The target is a reductase C-terminal domain-containing protein from a Gammaproteobacteria bacterium.

Here is its sequence: MPWFWSDQFDLKLVIVGVSHGYDTVILRGAPASRSFSACYLRGGELIAIDTVNAPKDQMAARKLIAAHVRPSPDKLADPAIPLKDTF

And here is the starting antibody Fv, its heavy chain (HC) and light chain (LC) each numbered sequentially: VH: EVQLVESGGGLIQPGGSLRLSCSASEFTVKRYDMTWVRQAPGKGLEWVSIIYVYGYTLYADSVKGRFSISRDDSRNTLYLQMNSLRAEDTAVYYCARALRRGSGDYYHYDVVIWGQGTMVTVSS VL: QSALTQPPSASGSPGQSVTISCTGTRSDIGGFDFVSWYQQHPGKAPKLIISEVNKRPSGVPARFSGSKSGNRASLTVSGLQTEDEADYYCSSPNVDSPLSVFGTGTKVTVL

In silico complex, binder last:
């Protein structure tokens, strides 16, 4: 049974940015976990992040998306690297 | 030429199970947010479930815990597993491709590509 | 979960205008600018005709327009044609629901 789907507390998905037009999705963490982010890229630019119980990524993402950053895909995929350190 | 074709509907008794399938042509299912929308006979539309490109799922309260959305990337197919069916689940079920609108902690999607629908009848 | 309220029917002659209301609350229509409208001909799947209150997807005729004021959204079909005879549904996010909600539907008859 995936813990992601049967928790006593609702998992909170917060969408930061607008993902329309993305060409790549990079995961930070595993979707089966209780905490992960899905990062949407267009031409290397971070345009949106879906955060699931990931408040640090949620808070950091707003500034990075607004700044039109181009993060390294390998660093972006590593949840141990803070988002601010991926570009 | 982009198409979605549902199958697997039929007549089932309350408490039974069915699995709906949805085959896609001219696009790859795993690259898009995909959804099921249903319409009871003579009634309006109701969102049932959505699966995001990265595998996260949401369900209407009326089906949560009973229905499960999934996909098989090798077959380019979306599924809806329906368990513990009830008479109120009787509807035409549409497979569809969604397009996200907006951001934040609210979830809005336009349904931009619809299948033809498959009928599920739950009769006691 | 409450559906958004629409009149059950509306009618007009070819060339006239028909306006369909979609009434919600501050928890849906009043709180968001994400009203969508769908057209459904008998025996067919719905088709998206208005997005984000007033945006027309590619291929939707300009005679379809949308608007919103407070808790009410409207779809106007101007220059009514016989192929516009269909059911019309609105949709909006709602703060109390995990998924968006649809309106009750309006059957438009072309006289």
């Amino acid at each position: 049974m995936p813990w992601f789907w049967s928790d006593q507390f609702d998992l909170k998905l917060v969408i930061v940015g607008v993902s329309h037009g993305y060409d790549t999705v990079i995961l930070r963490g595993a979707p089966a976990s209780r905490s992960f982010s899905a990062c949407y890229l267009r031409g290397g630019e971070l345009i949106a992040i879906d955060t699931v119980n990931a408040p640090k990524d949620q808070m950091a993402a707003r500034k990075l998306i607004a700044a039109h950053v181009r993060p390294s895909p390998d660093k972006l995929a590593d949840p141990a690297i803070p988002l601010k350190d991926t570009f | 030429e982009v198409q979605l074709v549902e199958s697997g509907g039929g007549l089932i008794q309350p408490g039974g199970s069915l699995r709906l399938s949805c085959s896609a042509s001219e696009f790859t299912v795993k690259r898009y947010d995909m959804t099921w929308v249903r319409q009871a006979p003579g009634k309006g539309l109701e969102w049932v479930s959505i699966i995001y490109v990265y595998g996260y799922t949401l369900y209407a309260d009326s089906v949560k815990g009973r229905f499960s959305i999934s996909r098989d990337d090798s077959r380019n197919t979306l599924y809806l597993q329906m368990n513990s069916l009830r008479a109120e689940d009787t509807a035409v079920y549409y497979c569809a491709r969604a397009l996200r609108r907006g951001s934040g902690d609210y979830y809005h999607y336009d349904v931009v590509i619809w299948g033809q629908g498959t009928m599920v009848t739950v009769s006691s | 979960q409450s559906a958004l309220t629409q009149p059950p029917s509306a009618s007009g002659s070819p060339g006239q205008s028909v306006t369909i209301s979609c009434t919600g609350t501050r928890s849906d229509i009043g709180g968001f600018d994400f009203v969508s409208w769908y057209q459904q001909h008998p025996g067919k799947a719905p088709k998206l005709i208005i997005s984000e209150v007033n945006k027309r997807p590619s291929g939707v005729p300009a005679r379809f327009s949308g608007s919103k004021s407070g808790n009410r959204a409207s779809l106007t079909v101007s220059g009514l044609q016989t192929e516009d005879e269909a059911d019309y549904y609105c949709s909006s996010p709602n703060v109390d629901s995990p998924l968006s909600v649809f309106g009750t539907g309006t059957k438009v008859t072309v006289l």

Every structure and binding effect that follows is computed, not measured.

We begin by changing HC aspartate 33 to phenylalanine and HC glycine 102 to valine, which gives a stronger predicted binder than the start. Both positions only graze the target, but HC Phe33 now reaches target Ser19 as well as Tyr40, and HC Val102 reaches target Val18 as well as Ile15 and Gly17. The antibody shifts, and HC Ser103 stops packing against target Gly17. Added nonpolar surface may help, though we cannot credit either change alone. We keep both.

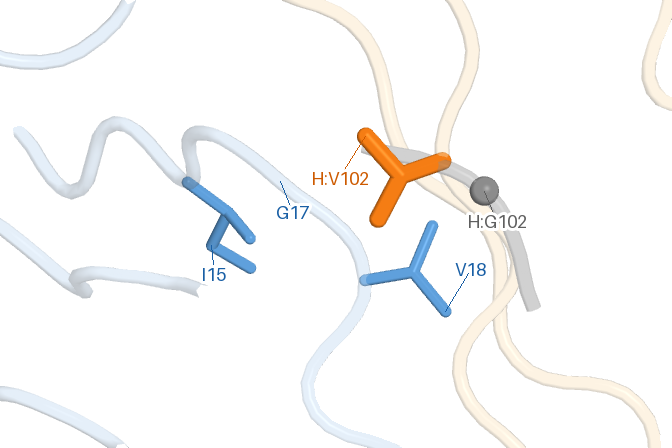
HC glycine 102 to valine, with the old residue gray, the new one orange, and target Ile15, Gly17 and Val18 blue. Only one of the repeated predictions is pictured each time, with dashes for its possible hydrogen bonds; only those that persist from model to model count as bonds in the text.

Once we change HC arginine 100 to methionine, the antibody becomes a far weaker binder in the prediction. The arginine lies against target Ile15 and forms a salt bridge with target Asp50. The variant cannot be placed reliably, but methionine is uncharged, so losing that bridge is a plausible cause.

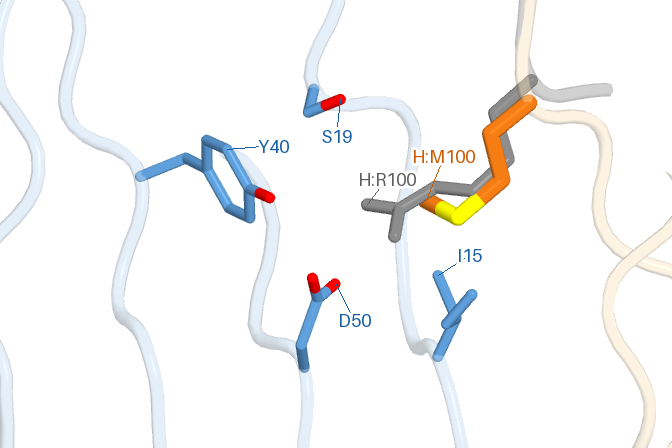
HC arginine 100 to methionine, overlaid on the earlier pose, with target Ile15 and Asp50.

Predicted affinity after changing HC arginine 31 to lysine stands about level with that of the best design so far. The arginine's hydrogen bonds to target Tyr22 give way to a glancing contact. Meanwhile, target Tyr40 gains a hydrogen bond from HC Arg100 and loses its packing with HC Val53. These effects may offset one another, and we stay with arginine.

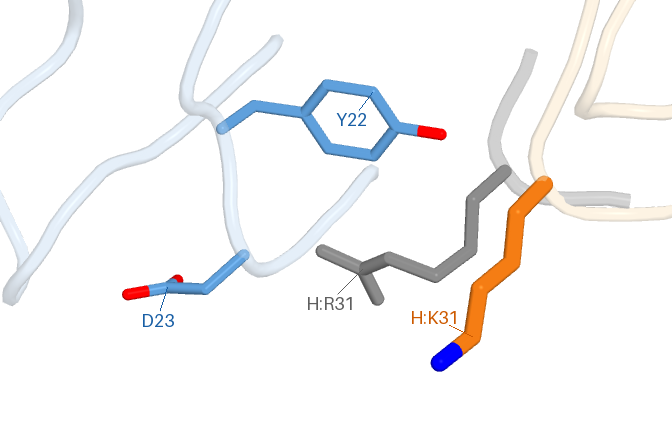
HC arginine 31 to lysine, beside target Tyr22 and Asp23.

If we change HC leucine 58 to threonine and HC arginine 100 to lysine, binding is expected to be far poorer. The leucine rests on target Gln8 and the arginine pairs with target Asp50; without them, no dependable arrangement emerges. Lysine keeps the charge, so arginine's reach and forked tip may matter too, although the leucine change could also be responsible.

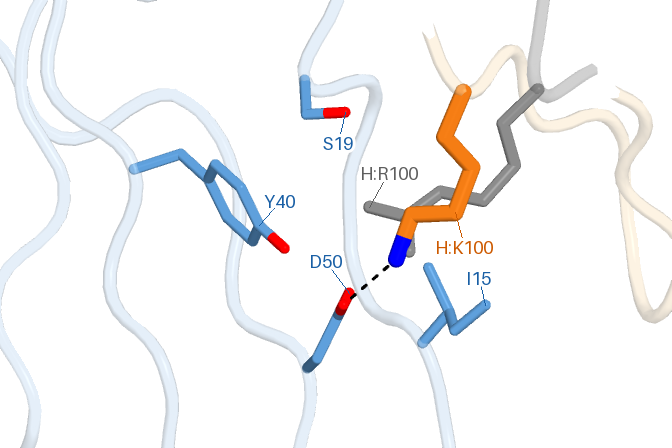
HC arginine 100 to lysine, near target Ile15, Tyr40 and Asp50.

We try HC tyrosine 56 to phenylalanine, and modelled binding rises sharply. The tyrosine packs against target Phe36, while the phenylalanine also settles against target Leu11 and Val52. All we remove is a hydroxyl group, which suggests that this oily patch accommodates a polar tip poorly. We carry the change forward.

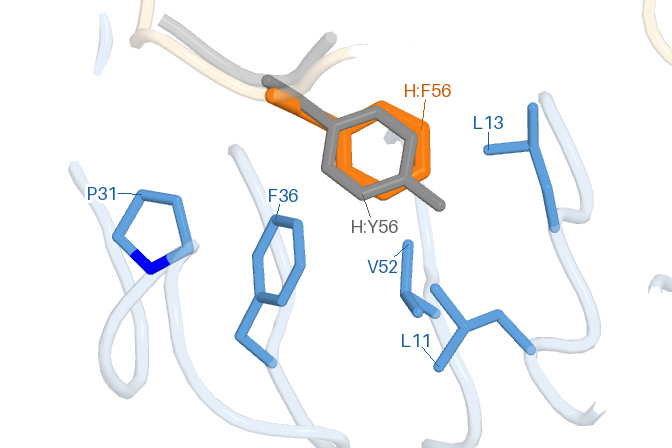
HC tyrosine 56 to phenylalanine, among target Leu11, Phe36 and Val52.

With HC arginine 31 to glycine and HC valine 102 to alanine, we get a weaker predicted binder than the best design so far. The glycine keeps the backbone hydrogen bond to target Tyr22, but loses the packing there and the hydrogen bond to the backbone of target Asp23. The alanine gives up the valine's packing against target Ile15, and the antibody moves. Either shortening could be costly.

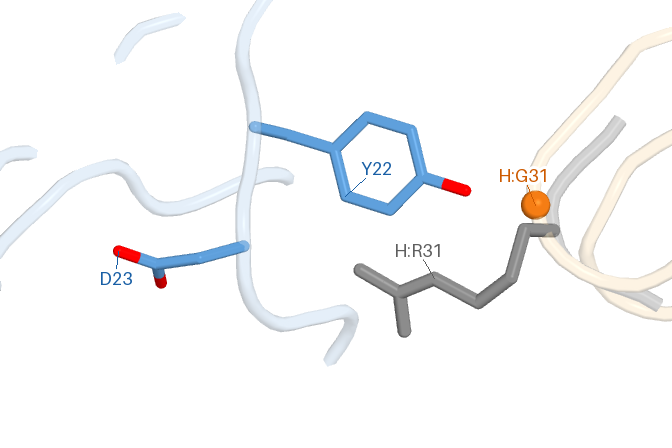
HC arginine 31 to glycine, beside target Tyr22 and Asp23.

Once HC tyrosine 54 to arginine and HC tyrosine 59 to phenylalanine go in, predicted binding becomes far weaker. HC Tyr59 has no lasting contact here, whereas HC Tyr54 nestles among target Val25, Leu27, Phe36 and Ala38 and hydrogen-bonds to target Asp50. We have no trustworthy structure for the variant, but a charge in that largely nonpolar pocket is the likelier problem.

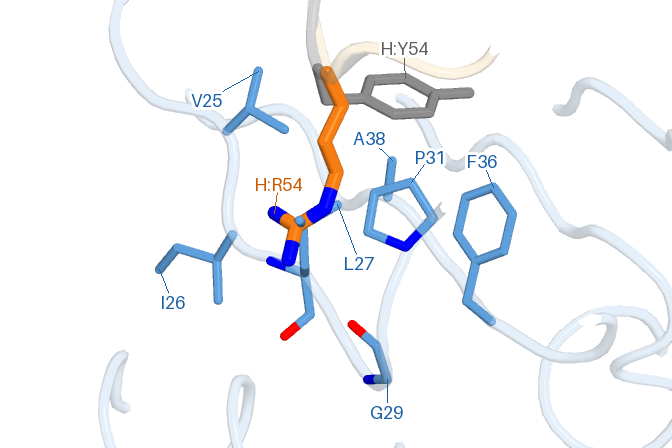
HC tyrosine 54 to arginine, overlaid on the earlier pose, with target Val25, Leu27, Phe36 and Ala38.

After HC valine 53 to proline and HC leucine 99 to glutamate, computed affinity stands far below that of the best design so far. The valine packs against target Tyr22 and Tyr40; the proline, in a shifted complex, merely brushes Tyr22. Neither residue at HC position 99 holds a contact. Proline may distort its loop, but the new charge could contribute too.

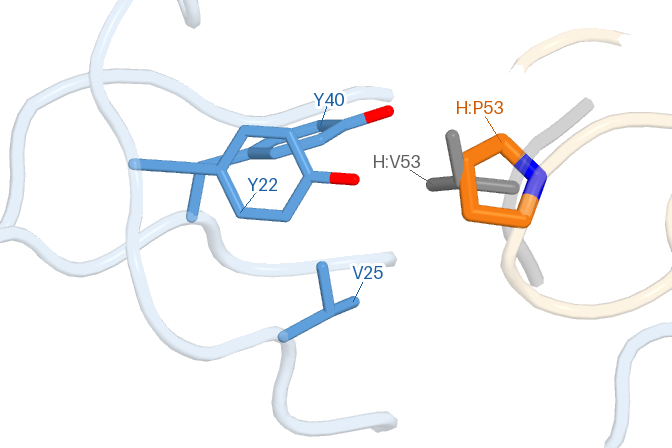
HC valine 53 to proline, near target Tyr22, Val25 and Tyr40.

If we change HC threonine 57 to serine and HC aspartate 105 to glutamate, we expect comparable binding. HC position 57 has no steady partner either way, and both acids form a salt bridge with target Arg62. That bridge seems to tolerate the extra length. We keep neither change.

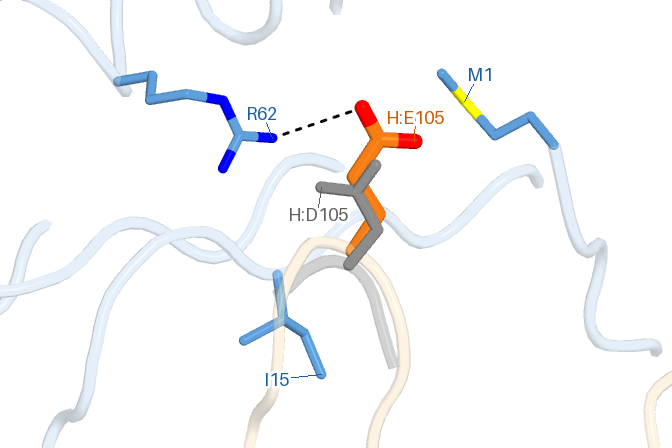
HC aspartate 105 to glutamate, near target Ile15 and Arg62.

We try HC tyrosine 59 to isoleucine with HC tyrosine 107 to aspartate, and modelled binding drops. HC position 59 stays unengaged. HC Tyr107 covers target Leu13 and Ile15, while the aspartate retains only Ile15 as the antibody repositions. A small acid is probably a poor partner for these hydrophobic strand residues.

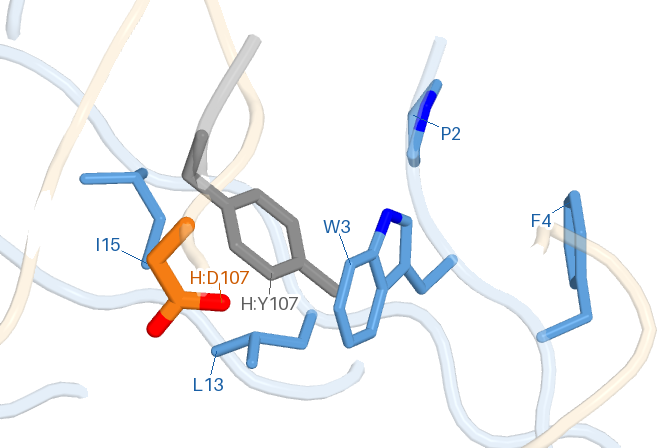
HC tyrosine 107 to aspartate, near target Leu13 and Ile15.

The antibody with HC phenylalanine 56 to leucine and LC proline 98 to tyrosine is a stronger predicted binder than the best design so far. The complex rearranges, and HC position 56 trades target Leu11, Phe36 and Val52 for Phe4 and Leu13. Where the proline has no stable contact, LC Tyr98 hydrogen-bonds to the backbone of target Leu11. HC Leu99 also comes to rest on target His20. The new hydrogen bond may explain the gain, but this trial does not isolate it. Both changes go forward.

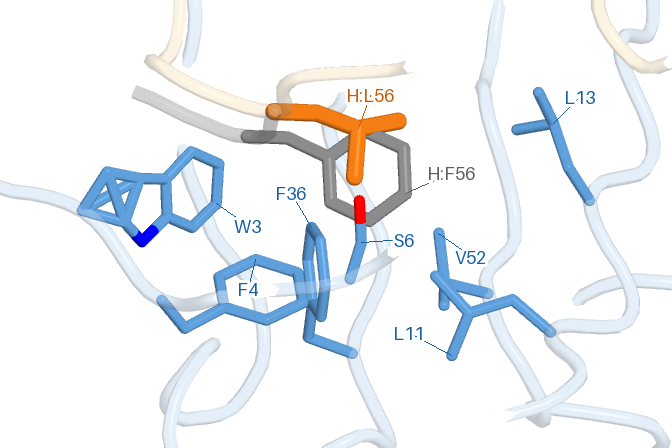
HC phenylalanine 56 to leucine, among target Phe4, Leu11, Leu13, Phe36 and Val52.

Once we introduce HC tyrosine 59 to lysine and HC glycine 104 to phenylalanine, predicted binding is neither clearly tighter nor weaker. The tyrosine by now leans on target Trp5, whereas the lysine just skims target Asp7. Despite its bulk, the phenylalanine touches target Ile15 and Arg62 only lightly, as glycine does. We leave both changes behind.

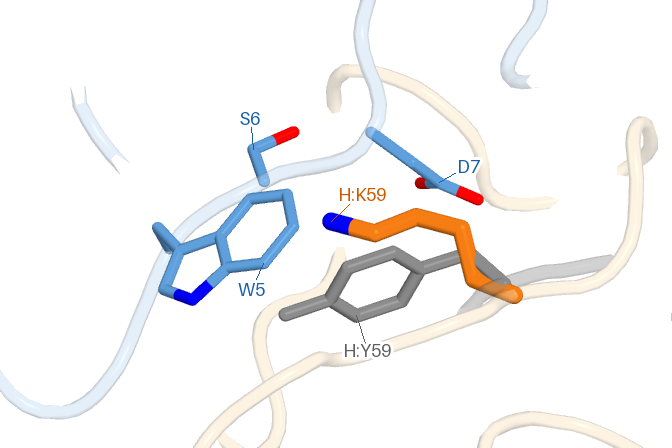
HC tyrosine 59 to lysine, near target Trp5 and Asp7.

Modelled affinity after HC tyrosine 52 to threonine and HC leucine 56 to isoleucine stands far below that of the best design so far. Both original residues pack against target Leu13. Afterward the antibody shifts, the threonine has no consistent contact, and the isoleucine sits on target Phe36, having left Phe4 and Leu13. Withdrawing both from Leu13 may be what hurts.

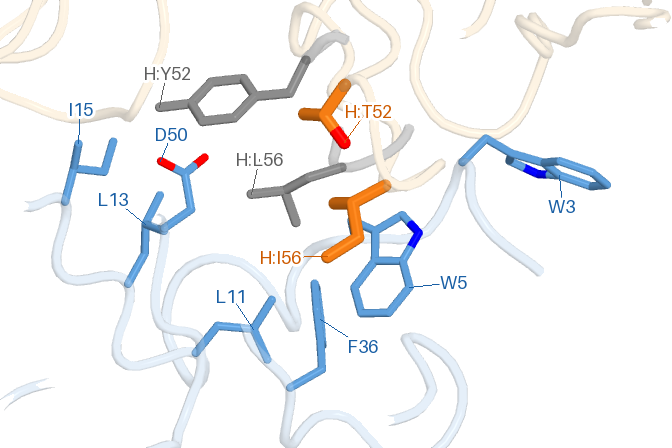
HC leucine 56 to isoleucine and HC tyrosine 52 to threonine, with target Leu13 and Phe36.

If we change HC lysine 30 to leucine and HC leucine 56 to methionine, binding is predicted to be much poorer. HC position 30 loses its faint contact with target Tyr22. The methionine exchanges target Phe4 and Leu13 for Trp3 and Trp5, and LC Tyr98 gains packing against target Gln8. These contacts do not readily explain so large a loss.

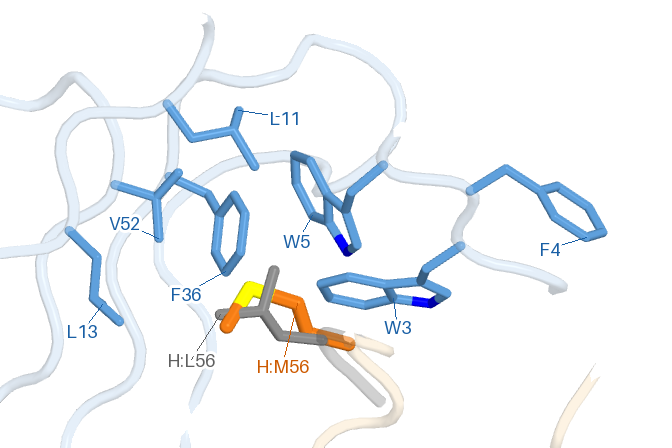
HC leucine 56 to methionine, among target Trp3, Phe4, Trp5 and Leu13.

We try HC leucine 56 to phenylalanine with HC tyrosine 106 to glycine, and computed binding rises. The restored ring leaves target Phe4, keeps Leu13 and regains Leu11, Phe36 and Val52. HC Val102 now packs against target Gly17, while HC Tyr52 comes off target Leu13. The ring probably fills the patch better. HC position 106 has no steady contact before or after, though glycine could help by freeing its loop. We keep both changes.

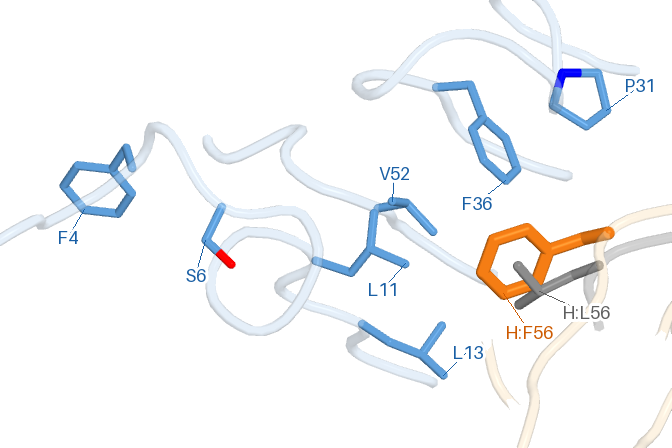
HC leucine 56 to phenylalanine, among target Leu11, Leu13, Phe36 and Val52.

That gives us the best design overall: VH: EVQLVESGGGLIQPGGSLRLSCSASEFTVKRYFMTWVRQAPGKGLEWVSIIYVYGFTLYADSVKGRFSISRDDSRNTLYLQMNSLRAEDTAVYYCARALRRVSGDGYHYDVVIWGQGTMVTVSS VL: QSALTQPPSASGSPGQSVTISCTGTRSDIGGFDFVSWYQQHPGKAPKLIISEVNKRPSGVPARFSGSKSGNRASLTVSGLQTEDEADYYCSSPNVDSYLSVFGTGTKVTVL

It differs from the start by HC Phe33, Phe56, Val102 and Gly106, and LC Tyr98. It is predicted to bind far better, and its interface is modelled with confidence.

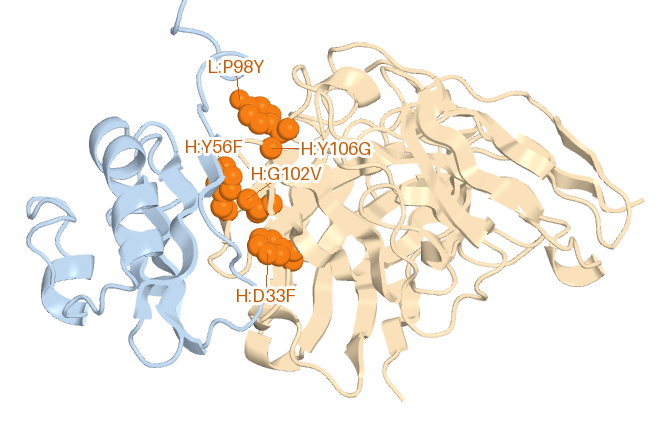
The final complex, with the target pale blue, the antibody pale orange, and side chains that differ from the start as orange spheres.

So what does this target want? The predictions favor aromatic rings on its hydrophobic strands, each matched to its surroundings: tyrosine at HC position 54, where target Asp50 offers a hydrogen bond, and phenylalanine at HC position 56, where the neighbors are oily. They favor HC Arg100 opposite target Asp50, and accept either acid at HC position 105 opposite target Arg62.

Around that core, the favored design sets HC Arg31 and Val53 against target Tyr22, HC Leu99 against target His20, HC Val102 against target Gly17, HC Tyr107 against target Ile15, and LC Tyr98 against target Leu11, though their individual contributions are less certain. The predictions argue most directly against methionine at HC position 100 and a ring hydroxyl at HC position 56. More tentatively, from paired changes, they advise against proline at HC position 53, trimming HC positions 31 and 102, and putting charges in place of the rings at HC positions 54 and 107.